# Fitting a minibinder to a Kostyavirus tail assembly chaperone

The tail assembly chaperone from Kostyavirus mixes leucines and aromatic residues with many charged side chains. A binder for such a surface has to bury nonpolar groups without stranding a charge or a hydrogen-bonding group away from water.

Target sequence, possibly one domain of the protein: MELPGSHHQGARGRGPKLLEAVRLLREYAAEIEVDLALKNIDIFDWYNFTKRKDGAPKLSSRRLLNIVYGGLDDKSVTKTAMREGDWSPEEYAQAATVNELRLLRADQAAISGRSFDVNLMKSPAQLKAEMEESQVKSRIQERISKQLNKGRR

Starting minibinder, 88 residues: SNGKTPAELQREAQILGQYGRMLLEYGQDDSADDIFLILQEIVKISDDPEARLNFLQNLLKAAEKKSPEFAKNVQEGVAKMKAELAAQ

This is the structural model for those sequences.
Amino acid sequence: MELPGSHHQGARGRGPKLLEAVRLLREYAAEIEVDLALKNIDIFDWYNFTKRKDGAPKLSSRRLLNIVYGGLDDKSVTKTAMREGDWSPEEYAQAATVNELRLLRADQAAISGRSFDVNLMKSPAQLKAEMEESQVKSRIQERISKQLNKGRR
Amino acid sequence: SNGKTPAELQREAQILGQYGRMLLEYGQDDSADDIFLILQEIVKISDDPEARLNFLQNLLKAAEKKSPEFAKNVQEGVAKMKAELAAQ
């Protein structure tokens, strides 16, 4: 049975938060350092176990994760790296609006007996996926051509 | 390792040490399997086999100073990590 997500007793088990923080920092350490510095938060308080006077961590793994996942702007360096340069949610919404308007113009042109090139906006992720598919197809075609030429020898 | 300066190797070893201290401080309630998962992530910081083994030995020694239960879990996690590294 999965644990319910709605009940909390304060501090959770440290293992899952530590593991998640290690994974995050191994991949995005530089970006996180920049984004925390802009908030006047020193990532080295996490690395060095800096304590407040009451003995509590100055920057806990839980607080680090909450800031990165919940406290950073969608256009922050870390969030942009996590999307691999893909559009933010706002950019997707704007492109969807533009694409709907372009489709409406195509419908209106068709009613008038004209054509209109819709040329829909594609995200960086869509363009990357199309480029990778094309590269795979080209490699497959090259392998087939090499096998046919090898057979003629 | 042949392409790294002594300063770069020292920095990687210091970072390994920092993560080891984090595990000792924050990982005392973790299972041996969770410790193994954390170690898998930490050792990726350095591709130097000697640095990895030194890190694991130092972690074992430090964990002995904590609790017997934690030391046992660290020993089991480290044994799994050493077996994985030996298989590479």
């Amino acid at each position: 049975m999965e644990l319910p997500g709605s009940h909390h007793q304060g501090a959770r088990g440290r293992g899952p938060k530590l593991l998640e923080a290690v994974r995050l920092l191994r991949e995005y350490a530089a970006e996180i350092e920049v984004d925390l510095a802009l908030k006047n938060i020193d990532i080295f308080d996490w690395y060095n176990f800096t304590k407040r006077k009451d003995g509590a961590p100055k920057l806990s793994s839980r607080r680090l994760l909450n800031i990165v996942y919940g406290g950073l702007d969608d256009k922050s360096v870390t969030k942009t790296a996590m999307r691999e340069g893909d559009w933010s949610p706002e950019e997707y919404a704007q492109a969807a609006t533009v694409n709907e308007l372009r489709l409406l113009r195509a419908d209106q042109a068709a009613i008038s007996g004209r054509s209109f090139d819709v040329n829909l906006m594609k995200s960086p992720a869509q363009l990357k996926a199309e480029m990778e598919e094309s590269q795979v197809k080209s490699r497959i075609q090259e392998r087939i051509s090499k096998q046919l030429n090898k057979g003629r020898r | 390792s042949n392409g790294k300066t002594p300063a770069e190797l020292q920095r990687e070893a210091q970072i390994l040490g920092q993560y080891g201290r984090m595990l000792l401080e924050y990982g005392q309630d973790d299972s041996a399997d969770d410790i193994f998962l954390i170690l898998q992530e930490i050792v990726k910081i350095s591709d130097d086999p000697e640095a990895r083994l030194n890190f694991l030995q130092n972690l074992l020694k430090a964990a002995e100073k904590k609790s017997p239960e934690f030391a046992k879990n660290v020993q089991e996690g480290v044994a799994k990590m050493k077996a994985e590294l030996a298989a590479q």

All structures and binding outcomes here were computed, and none was checked by experiment. Each trial altered the parent sequence, meaning the best design so far, and was compared with it. The starting design had no reliable pose on the target.

## Trial 1: Q14L

Gln14, in the binder's first helix, had no assignable partner. Leucine there produced equivalent predicted binding and was not kept. The pose remained uncertain.

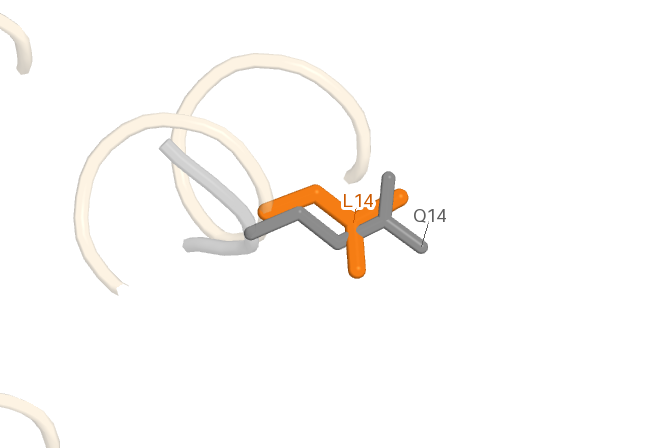
Q14L, with the old side chain gray and the new one orange; target residues, blue in these close-ups, are too distant to be drawn here. Throughout, dashed lines are the polar contacts of just the one model drawn; some don't hold up in repeat predictions, and the text doesn't count them.

## Trial 2: D29L

Binder Asp29 lay in the loop after the first helix, its contacts unknown. The predicted affinity of D29L came out behind the parent's, and the change was dropped. With neither design reliably placed, contacts could not explain why.

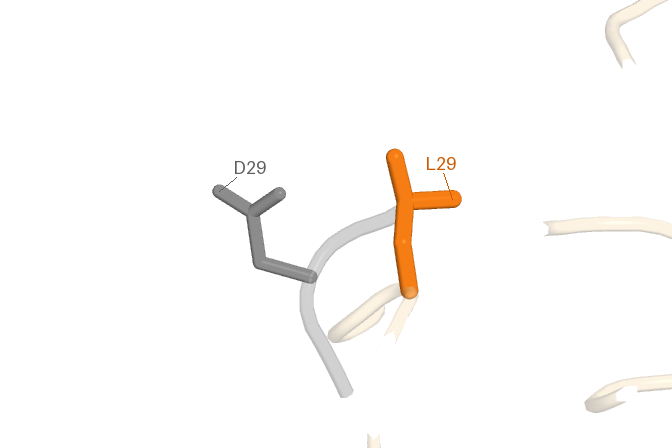
D29L, with the old binder laid onto the new pose and no target residue close enough to draw.

## Trial 3: L23Q

Leu23, in the binder's first helix, also had no known partner. L23Q was expected to make binding weaker and was set aside. There was still no credible pose, though a polar amide may have disturbed the binder's own packing.

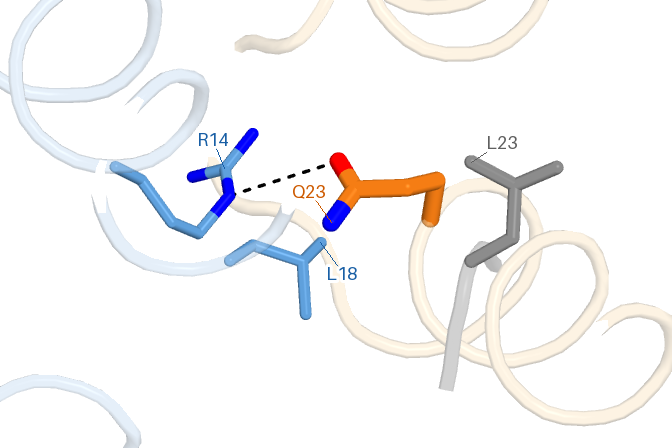
L23Q, with target Arg14 and Leu18.

## Trial 4: K44Y

Lys44 sat in the binder's second helix, with no defined contacts. What K44Y did to predicted binding was strengthen it, and the variant became the parent sequence. It had a defined pose, yet Tyr44 made no consistent contact with the target, so the benefit was presumably indirect.

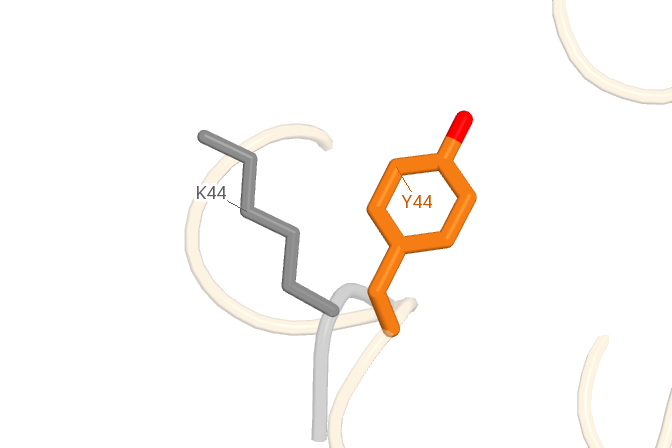
K44Y, with the old binder laid onto the new pose and no target residue close enough to draw.

## Trial 5: D34E, L37P and I45T

Along the binder's second helix, Asp34 rested on target Pro16, Leu37 on target Leu19, and Ile45 on target Arg26. Changing all three produced far looser predicted binding, and the parent stayed. The pose became unreliable. Proline, which cannot donate a helical backbone hydrogen bond, was the obvious suspect, but the lengthened acid or the small polar threonine could also have contributed.

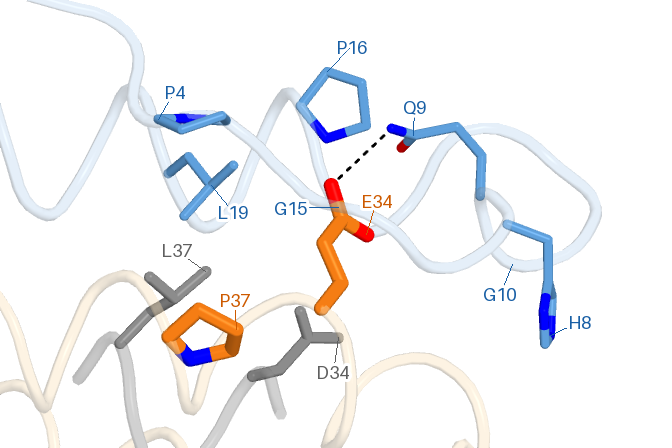
D34E and L37P, with target residues including Gly15, Pro16 and Leu19.

## Trial 6: I15R, Y26L and L37P

Binder Ile15 had no stable contact, and Leu37 lay against target Leu19. Binder Tyr26, at the end of the first helix, packed against target Leu18, Trp46 and Phe49 and hydrogen-bonded to the Trp46 backbone. The variant's computed affinity came out behind, so it was discarded. No dependable pose survived. The lost ring, the added charge and the proline were all plausible causes.

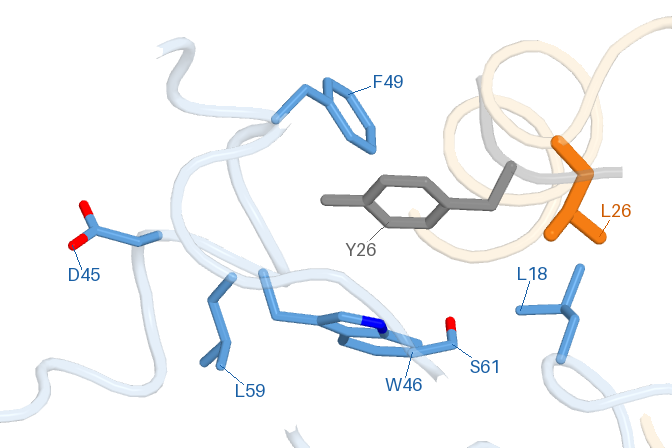
Y26L, with the variant laid onto the earlier pose near target Leu18, Trp46 and Phe49.

## Trial 7: N2K

Asn2, in the binder's N-terminal loop, had no lasting contact with the target. N2K was expected to make binding neither stronger nor weaker and was not retained. Lysine found no partner either, as one might expect of an exposed tail.

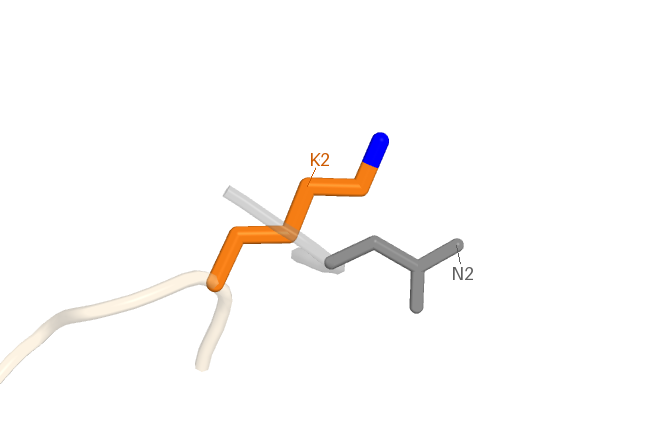
N2K, with no target residue close enough to draw.

## Trial 8: M22L, Y26F and D30A

Binder Met22 lay against target Trp46, Tyr47 and Phe49. Binder Tyr26 touched target Leu18, Trp46 and Phe49, with its hydrogen bond to the Trp46 backbone, while the binder's loop residue Asp30 grazed target Pro16 and Leu18. Together the changes greatly strengthened predicted binding, and all were carried forward.

The pose shifted. Binder Leu22 now packed against target Leu18 and Trp46, Phe26 settled among target Met1, Leu3, Leu18, Ser61 and Leu65, and Ala30 had no regular partner. Binder Ile15 reached target Tyr47, while binder Gln18 packed against target Trp46 and moved its hydrogen bond from the backbone of Tyr47 to that of Trp46. Binder Glu25 lost its packing with target Phe49 and its salt bridge to target Lys51.

Removing the tyrosine hydroxyl may have let the ring enter a largely nonpolar pocket, but no variant separated that effect from the other two changes.

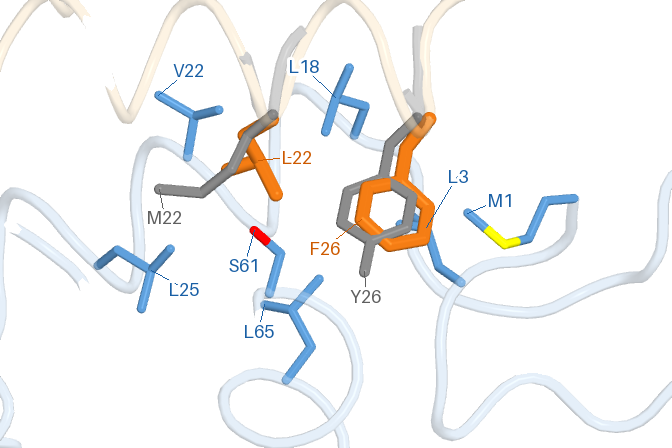
Y26F and M22L, with the old binder laid onto the new pose near target Met1, Leu3, Leu18, Ser61 and Leu65.

## Trial 9: G27A, D29E and E41F

In the binder's loop, Gly27 brushed target Leu18 and Asp29 brushed target Arg12. Binder Glu41, in the second helix, packed and formed a salt bridge with target Arg23, and made a backbone hydrogen bond to target Arg26. This combination produced much looser modelled binding and was rejected. The pose was no longer trustworthy. Phenylalanine could not preserve the ion pair, though replacing the flexible glycine might also have strained the turn.

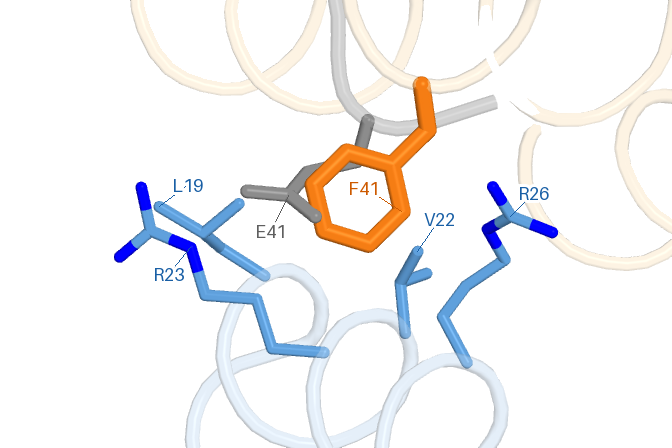
E41F, with the variant laid onto the earlier pose near target Leu19, Val22, Arg23 and Arg26.

## Trial 10: Q14L

In this parent, binder Gln14 just reached target Tyr47 and Asn48. The predicted affinity of Q14L came out even, so glutamine stayed. Leucine made the same glancing contacts, probably burying too little surface to matter.

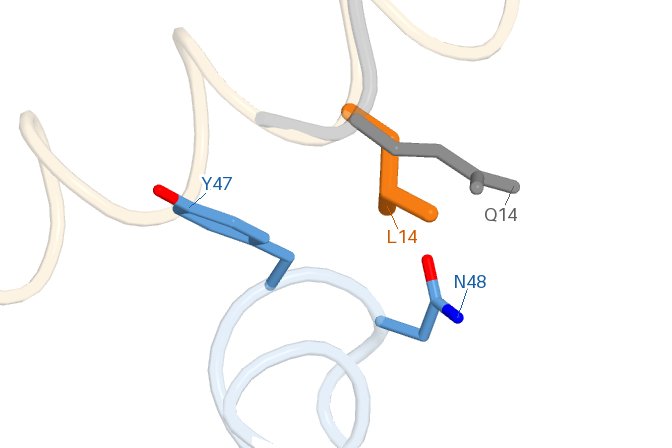
Q14L, with target Tyr47 and Asn48.

## Trial 11: Y19L

Tyr19, in the binder's first helix, spanned target Val22, Leu25, Arg26 and Trp46. Y19L was expected to make binding much weaker and was not adopted. Leucine reached only target Leu25. Binder Phe26 also lost target Leu18, and binder Leu37 lost target Leu19. A new hydrogen bond from binder Gln18 to the target Tyr47 backbone and a salt bridge from binder Glu41 to target Arg26 did not compensate. The ring's reach, rather than hydrophobicity alone, seemed to seat the binder.

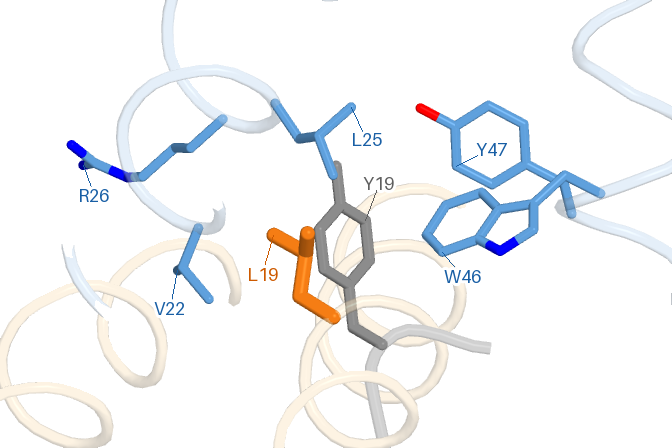
Y19L, with target Val22, Leu25, Arg26, Trp46 and Tyr47.

## Trial 12: I42R

Ile42, in the binder's second helix, only skimmed target Val22 and Arg26. Arginine there sharply weakened predicted binding, and the parent stood. The variant could not be placed with confidence. A long cation near target Arg26 may have been repelled, or isoleucine may have been needed for the binder's own core.

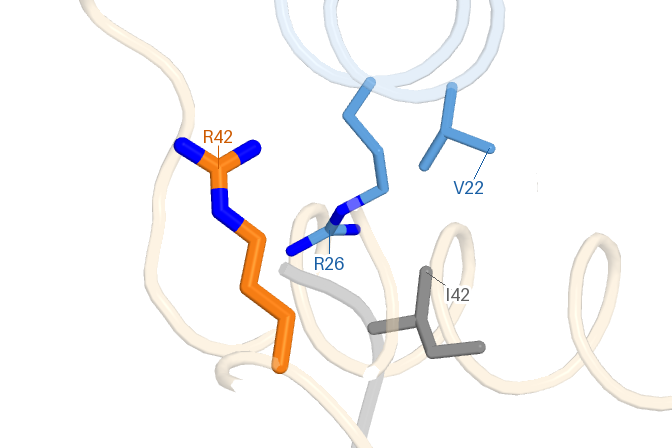
I42R, with the variant laid onto the earlier pose near target Val22 and Arg26.

## Trial 13: E25H

Glu25, late in the binder's first helix, lightly touched target Met1 and Ser61. E25H produced far looser predicted binding and was dropped. The pose became uncertain, which such faint contacts did not readily explain. The negative charge may have been useful beside a basic part of the target.

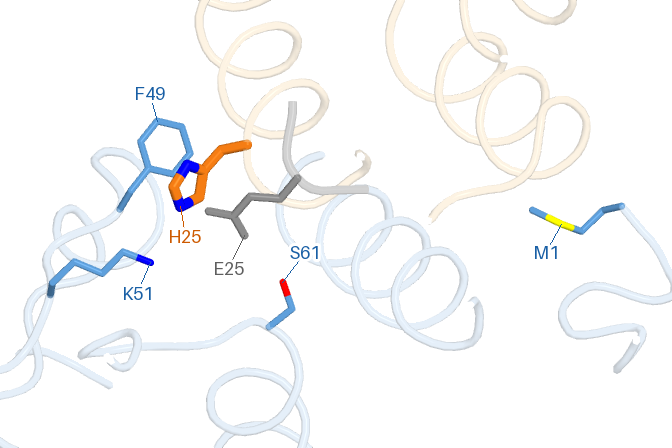
E25H, with target Met1, Phe49, Lys51 and Ser61.

## Trial 14: Q18A

Binder Gln18 packed against target Trp46, Tyr47 and Phe49 and hydrogen-bonded to the Trp46 backbone. The computed affinity of Q18A came out ahead, making it the new parent sequence. Alanine still touched target Trp46 and Tyr47. Binder Arg21 gained hydrogen bonds to the backbones of both, and binder Tyr19 gained one to the target Leu25 backbone. The smaller side chain probably made room for Arg21 and let the helix settle.

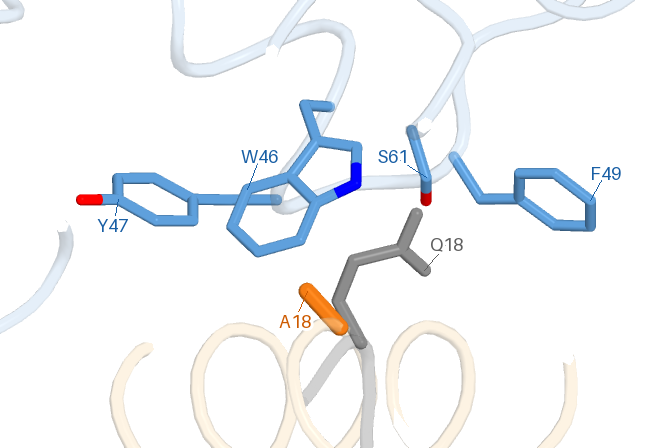
Q18A, with target Trp46, Tyr47, Phe49 and Ser61.

## Trial 15: I15L, A18D and F26A

Binder Ile15 leaned on target Tyr47, Ala18 on target Trp46 and Tyr47, and Phe26 on target Met1, Leu3, Leu18, Ser61 and Leu65. These changes were expected to make binding far weaker and were discarded. No reliable pose remained. Emptying the pocket and pressing a carboxylate against aromatic rings both looked costly, but none of the changes was tested alone.

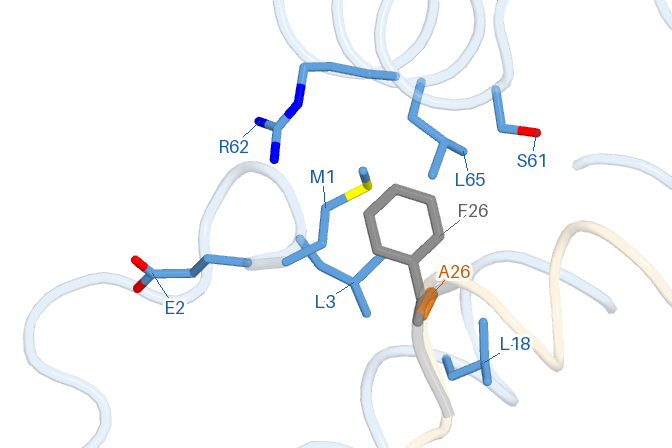
F26A, with the variant laid onto the earlier pose near target Met1, Leu3, Leu18, Ser61 and Leu65.

## What this target wants

The best design came from trial 14 and carried Q18A, M22L, Y26F, D30A and K44Y. Its interface was modelled with confidence, and its predicted binding was far better than the starting design's.

Final sequence: SNGKTPAELQREAQILGAYGRLLLEFGQDASADDIFLILQEIVYISDDPEARLNFLQNLLKAAEKKSPEFAKNVQEGVAKMKAELAAQ

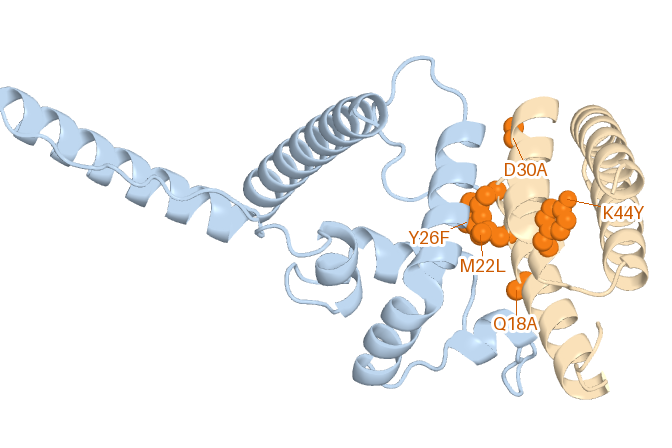
The final complex, with the target pale blue, the binder pale orange, and side chains that differ from the start as orange spheres.

On the binder's first helix, the predictions favored a large aromatic at position 19, with tyrosine spanning target Val22, Leu25, Arg26 and Trp46. They favored a small residue at binder position 18 against target Trp46 and Tyr47, leaving binder Arg21 to engage their backbones. Binder Phe26 in the pocket around target Leu3, Leu18 and Leu65, and binder Leu22 against target Leu18 and Trp46, were supported as part of a group of changes. Binder Ile15 covered target Tyr47, and binder Glu25 hydrogen-bonded to target Ser61.

On the second helix, the best model placed aliphatic Leu37 and Ile38 over target Leu19, acidic Glu41 against target Arg23, and Ile45 along target Arg26. Tyrosine was preferred to lysine at binder position 44, despite making no steady contact.

The predictions argued against shrinking binder Tyr19 to leucine, putting arginine at 42 or replacing Glu25 with histidine. Less certainly, because these came in combinations, they disfavored proline at binder position 37, aspartate at 18, and loss of the ring at 26 or the acid at 41.